Side-chain changes in a minibinder against a DUF4488 domain-containing protein

The target is a DUF4488 domain-containing protein from Bacteroidota, or possibly one domain of it: MKNRLKAFWTLLGLSILQLQSFAQTPNFSGTWVLNLAKSQLEHKPDGLTSSVFVIKQEGDKFRLTRYHIFGDKKKKISFKMTADGKTRPVKILFKGKLENKENSLLATIWGKNFSNIVNYKNGANQHEFIADEVFTGLPQNHHNIWVFDRELQD

The starting binder is a helical protein of 68 residues: DEVDDYEDKIVELAEKSKVGDEVGQKLWDSEDLQSLYFSNNPEDKKKLKKKLKKKVKDLEKQIKKEKQ

Here is the predicted structure of the unmutated complex.
């Protein structure tokens, strides 16, 4: 009877450890080019012709540089966040947090009059990247599903 | 984009300073800064850049004082 109780607790402990080690956030590092045909943009920025995400992930450090392309013009913005779920300043007028999920990164960024929740994940495979964006604010709330392909090298 | 780089520097410096939270709150509350930040006018973008550059310098001086 004591030996069965010891085996039970040992098995339970191993199962808990397996569950904890099973979930890992993918590494999205790379250069990603917008695939408009696969995207579902309720609110597309006027004149947008493409977008490029450059992602660098090292441990829980996450850096995103986004280029929005409007014909021959482009606008750059970058974000540095730590994937620890703690609220920090993001740029001078925003606050945000980045959370590791089992198969995604969840970014919440807000200002005085808006919130933006973006779930970053792979699509059909690791050569496809999705930014699933829920925006609340002006001029209107919207849901954008941005789909990106990994940049191919010659 | 120099504005983007100055923003990142201000956040970094505010985290290091004893007055960083006060600076952050003043930036958050500034109606002038909000107006310049969201303006499409190129002259407003030049103003914004100048204001952010000054803020970086002020924070660097403040941190230097704090180490004395």
């Amino acid at each position: 009877m004591k030996n069965r109780l010891k085996a039970f607790w040992t098995l339970l402990g191993l199962s808990i450890l397996q569950l904890q080690s099973f979930a890992q956030t993918p590494n999205f590092s790379g250069t990603w080019v917008l695939n408009l045909a696969k995207s579902q943009l309720e609110h597309k920025p006027d004149g947008l012709t493409s977008s490029v995400f450059v992602i660098k992930q090292e441990g829980d450090k996450f850096r995103l540089t986004r280029y929005h392309i409007f014909g021959d013009k482009k606008k750059k913005i970058s974000f540095k966040m730590t994937a620890d779920g703690k609220t920090r300043p993001v740029k001078i007028l925003f606050k945000g947090k980045l959370e590791n999920k089992e198969n995604s990164l969840l970014a919440t960024i807000w200002g005085k009059n808006f919130s933006n929740i973006v779930n970053y994940k792979n699509g059909a495979n690791q050569h496809e990247f999705i930014a699933d964006e829920v925006f609340t604010g002006l001029p209107q709330n919207h849901h954008n599903i941005w789909v990106f392909d990994r940049e191919l090298q010659d | 984009d120099e504005v983007d780089d100055y923003e990142d520097k201000i956040v970094e410096l505010a985290e290091k300073s004893k007055v960083g939270d006060e600076v952050g709150q003043k930036l958050w509350d500034s109606e002038d800064l909000q107006s310049l930040y969201f303006s499409n006018n190129p002259e407003d973008k030049k103003k914004l850049k100048k204001k952010l550059k000054k803020k970086v310098k002020d924070l660097e001086k403040q941190i230097k004082k704090e180490k004395q």

The site centres on a target loop bearing the hydrophobic I92 and L93, with lysines nearby. Binder residues E7, I10, L27, L33, Y37 and L52 surround target I92, and binder W28 lies against target L93, F94, K95, G111 and K112. The binder's D4 and D8 form salt bridges with target K91, and its D29 with target K112. All structures and binding effects here are computed, not measured. Each round modifies the parent sequence, the best design up to that point.

In round 1, E7V+Q34I is predicted to bind far worse, and the variant cannot be placed reliably on the target. In the parent sequence, binder E7 rests against target K91 and I92 and hydrogen-bonds to the I92 backbone, while binder Q34 touches target L93. Valine cannot make that hydrogen bond, a plausible cost, though Q34I may contribute.

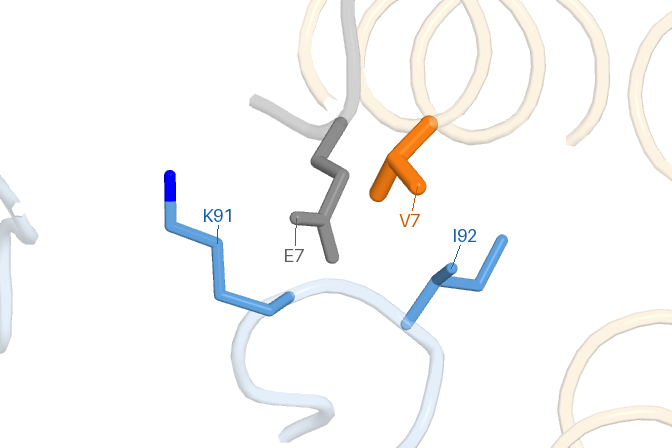
E7V is shown beside target K91 and I92, with the old side chain gray, the new one orange and target residues blue. These views use one predicted model apiece and draw its polar contacts as dashes; the description keeps to bonds found in a majority of the models.

Round 2 tries V11D+L33R, and predicted affinity is far lower. Binder V11 ordinarily covers target P89 and K91, and binder L33 meets target I92. No dependable structure emerges, but burying charges against these largely nonpolar surfaces is probably costly.

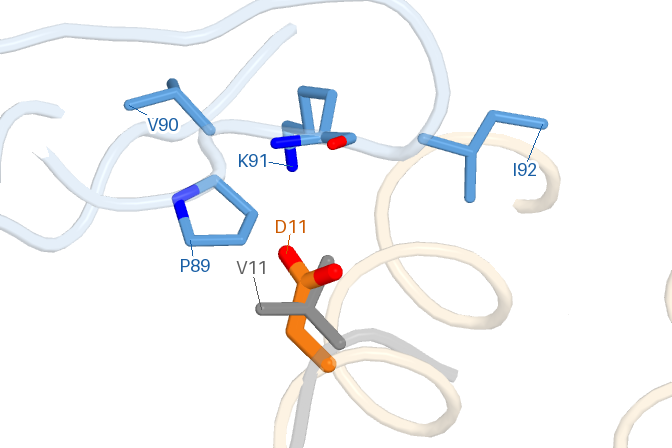
V11D is overlaid on the parent's pose, near target P89, V90, K91 and I92.

Q34S, in round 3, is predicted to be harmless but no help, and is not kept. The shorter serine only grazes target L93, so the glutamine's packing there seems to matter little.

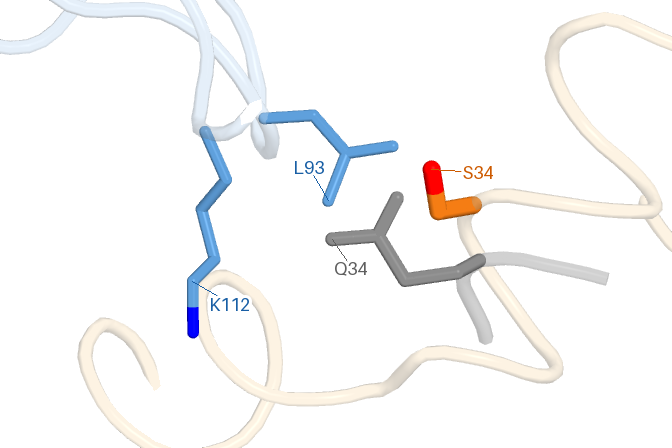
Q34S is shown with target L93 and K112.

In round 4, L27F is computed to be unfavorable. Binder L27 sits against target I92, and the variant has no trustworthy pose. Since both side chains are hydrophobic, the likely problem is shape: a broad, rigid ring may not fit where leucine does.

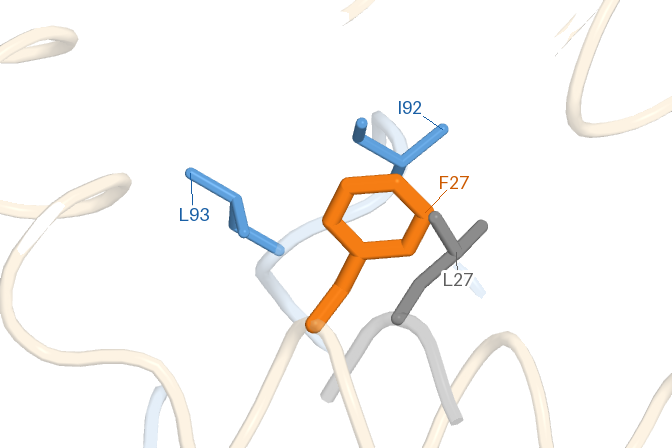
L27F is shown with target I92 and L93.

The round 5 variant, E7I+V11W, is expected to be a weaker binder, and its placement is uncertain. Isoleucine cannot reproduce the hydrogen bond from binder E7 to target I92, and tryptophan may be too large for the valine's place against target P89 and K91. Either could be responsible.

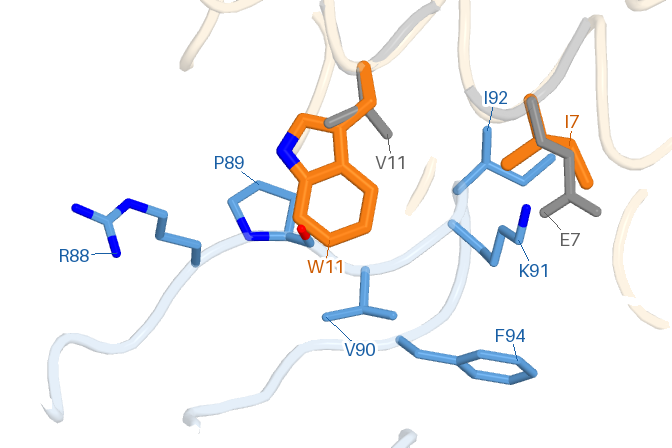
E7I+V11W is overlaid on the parent's pose, near target R88, P89, V90, K91, I92 and F94.

Round 6 makes G24M, which is predicted to bind far better. The glycine, in the binder's second helix, has no lasting contact with the target, whereas methionine reaches target P89 and I92. Binder L33 also picks up target L93. The flexible, nonpolar side chain probably fills an empty space at the interface. This variant becomes the parent sequence.

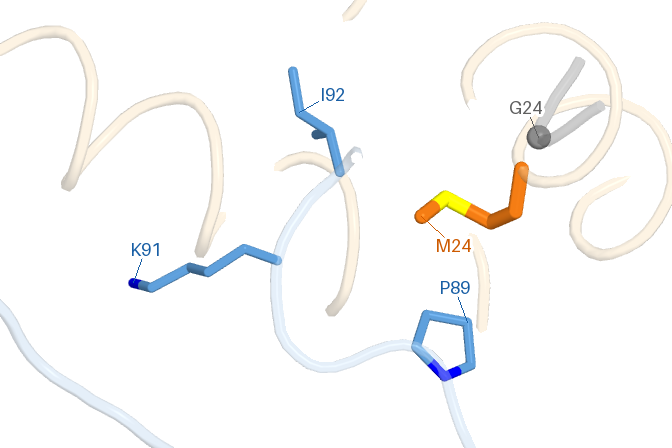
G24M is shown with target P89, K91 and I92.

With E7A+L33M in round 7, predicted affinity is lower. Alanine still touches target K91 and I92 but lacks the backbone hydrogen bond, and methionine keeps target L93 while leaving I92. Binder D4 also loses its hold on target I77 and S78. New packing by binder D8 on target K91 and binder Q34 on target K112 apparently does not compensate.

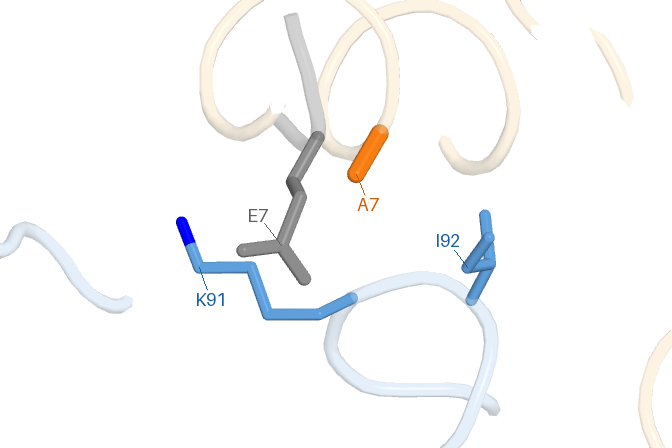
E7A is shown with target K91 and I92.

E7M+V11I, in round 8, is predicted to be harmful. Both side chains touch more of the target, methionine adding L93 and isoleucine adding V90 and I92. However, the hydrogen bond to the target I92 backbone disappears, as do those from binder D4 and D8 to target S78. Extra nonpolar contact seems a poor exchange for these polar bonds.

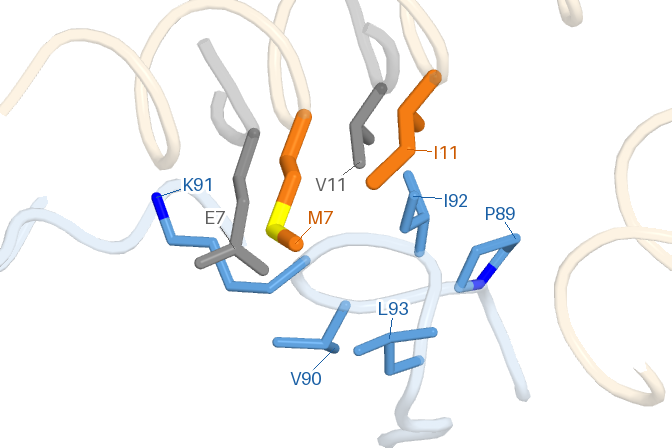
E7M+V11I is shown with target P89, V90, K91, I92 and L93.

In round 9, L33I+V56I is predicted to bind better, and both changes join the parent sequence. Binder I33 touches target L93 but no longer I92, and binder position 56, in the fourth helix, has no steady target contact with either side chain. The contacts do not explain the gain, and neither change can be credited alone.

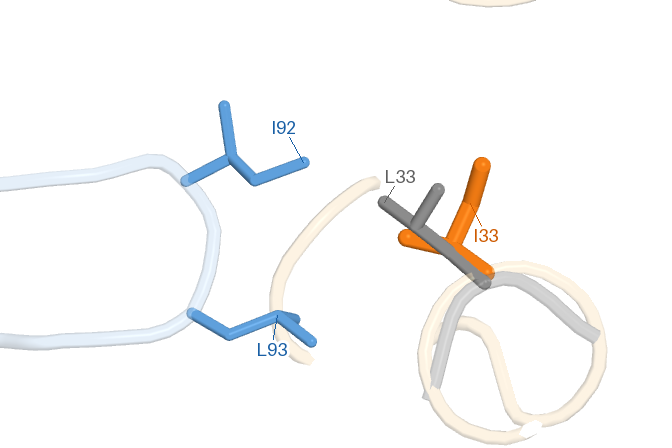
L33I is shown with target I92 and L93.

Round 10 brings E7A+M24F, computed to be strongly unfavorable, with no reliable bound structure. Alanine removes the hydrogen bond to target I92, while phenylalanine replaces the methionine that now rests on target P89. The stiff ring may fit that space poorly, but its share of the loss is unknown.

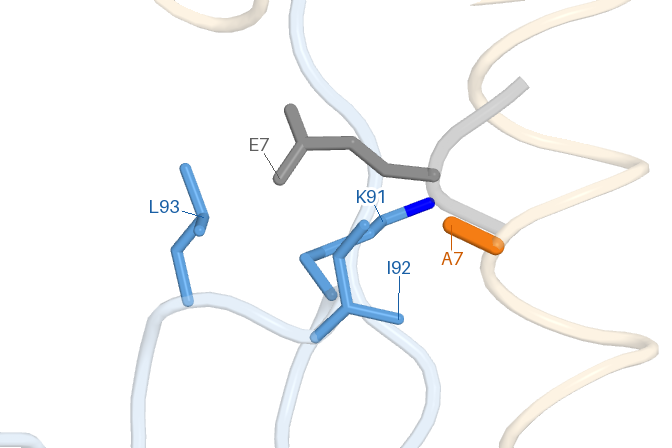
E7A is shown with target K91, I92 and L93.

K55T, in round 11, leaves predicted affinity about the same. Neither lysine nor threonine at this position in the binder's fourth helix engages the target consistently, and the parent sequence stays as it is.

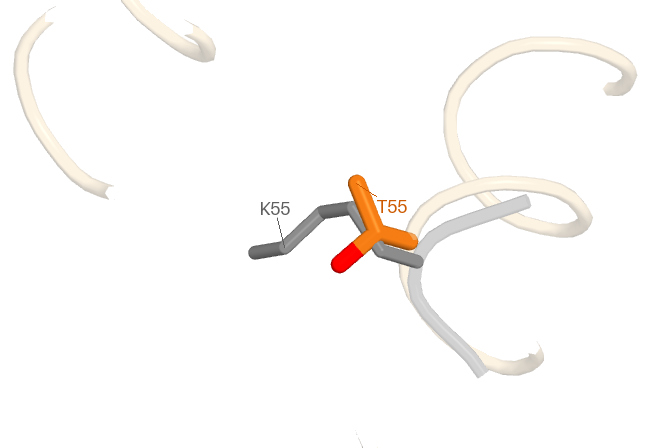
K55T is shown with no target residue close enough to draw.

In round 12, D4A+F38Y is computed to be roughly neutral and is not kept. Alanine gives up the aspartate's contact with target I77, hydrogen bond to the S78 backbone and salt bridge with K91, and binder D8 loses its bond to target S78. Either ring at binder position 38 only brushes the target. These polar contacts may be worth little in competition with water, unless the tyrosine offsets their loss.

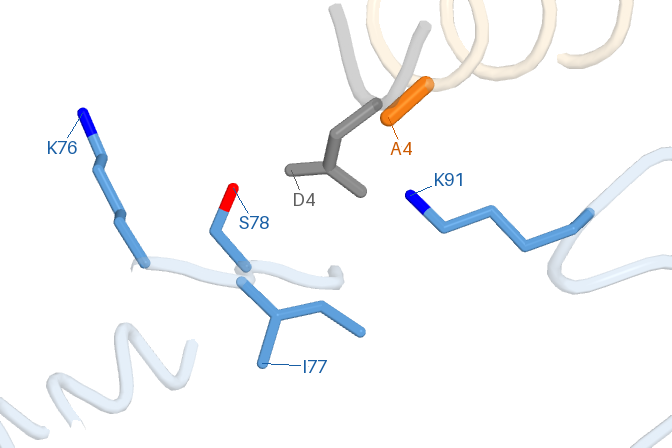
D4A is shown with target K76, I77, S78 and K91.

The round 13 variant, E7S+Y37R, is expected to be a much weaker binder. Serine stays against target K91 and I92 without the backbone hydrogen bond. Binder Y37 spans target I92, L93 and F94, whereas arginine touches only L93. Binder D4 also loses its salt bridge to target K91. Losing both the polar bonds and the aromatic cover plausibly explains the large drop.

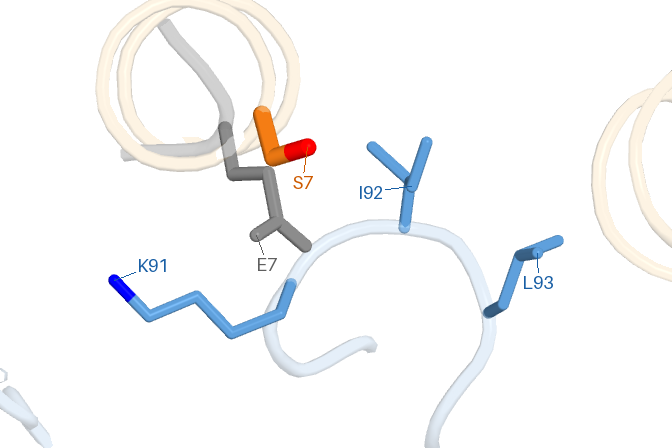
E7S is shown with target K91, I92 and L93.

M24I+W28Y, in round 14, is predicted to bind far worse. Isoleucine still meets target P89. Tyrosine keeps most of the tryptophan's partners and adds a hydrogen bond to the target G111 backbone, but no longer reaches target F94. A new salt bridge from binder E31 to target K112 does not rescue the variant. The smaller ring, the branched side chain at 24, or both may fill the interface less well.

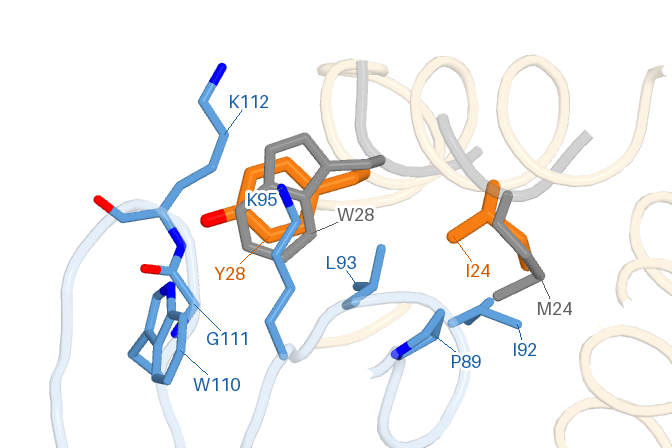
M24I+W28Y is shown with target P89, I92, L93, K95, W110, G111 and K112.

In round 15, D4E+K55T is predicted to be helpful, and the variant becomes the parent sequence. Glutamate keeps the aspartate's links to target I77, S78 and K91, packs against K91 and adds a salt bridge with K76, although binder D8 loses its bond to target S78. Since K55T alone is neutral, the gain probably comes from glutamate's longer reach.

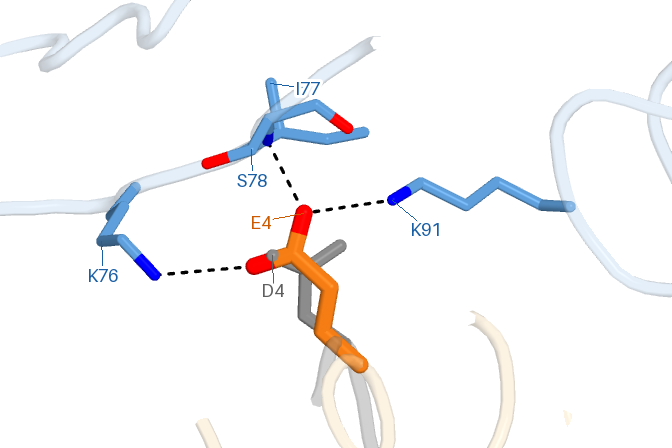
D4E is shown with target K76, I77, S78 and K91.

Round 16 tries I33M, which is predicted to bind about as well and is not kept. Methionine touches target I92 as well as L93, binder M24 regains target I92, and binder Q34 meets target K112. Binder L52, however, loses target I92, so the packing seems to be rearranged without being improved.

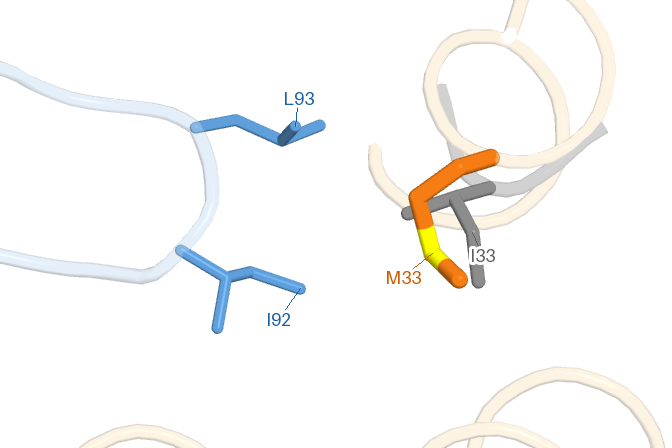
I33M is shown with target I92 and L93.

The best design overall is the round 15 variant, which carries D4E+G24M+L33I+K55T+V56I, has a confidently modelled interface and is predicted to bind far better than the start: DEVEDYEDKIVELAEKSKVGDEVMQKLWDSEDIQSLYFSNNPEDKKKLKKKLKKTIKDLEKQIKKEKQ

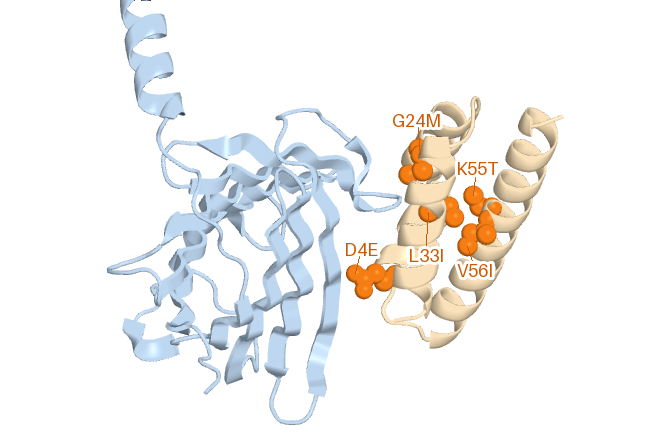
The whole final complex is shown with the target pale blue, the binder pale orange and side chains that differ from the start as orange spheres.

The predictions favor a binder that encloses target I92 and L93 with well-fitted hydrophobic side chains, here I10, L27, I33, Y37 and L52, and extends that cover with W28 toward target F94, W110 and K112. Methionine at binder position 24, against target P89, gives the clearest single gain. Binder position 33 accepts isoleucine or methionine, and positions 34 and 55 tolerate a small polar residue.

Along the binder's first helix, they favor acids alongside a compact V11: E4 to bridge target K76 and K91, and E7 to hydrogen-bond to the target I92 backbone, with the unvaried D8 also pairing with target K91. Every variant lacking E7 has lower predicted affinity, though each carries a second change. The predictions argue against phenylalanine at binder position 27 and, on the weaker evidence of paired changes, against charge at 11 or 33, extra bulk at 11, ringed or branched side chains at 24, and replacing W28 or Y37.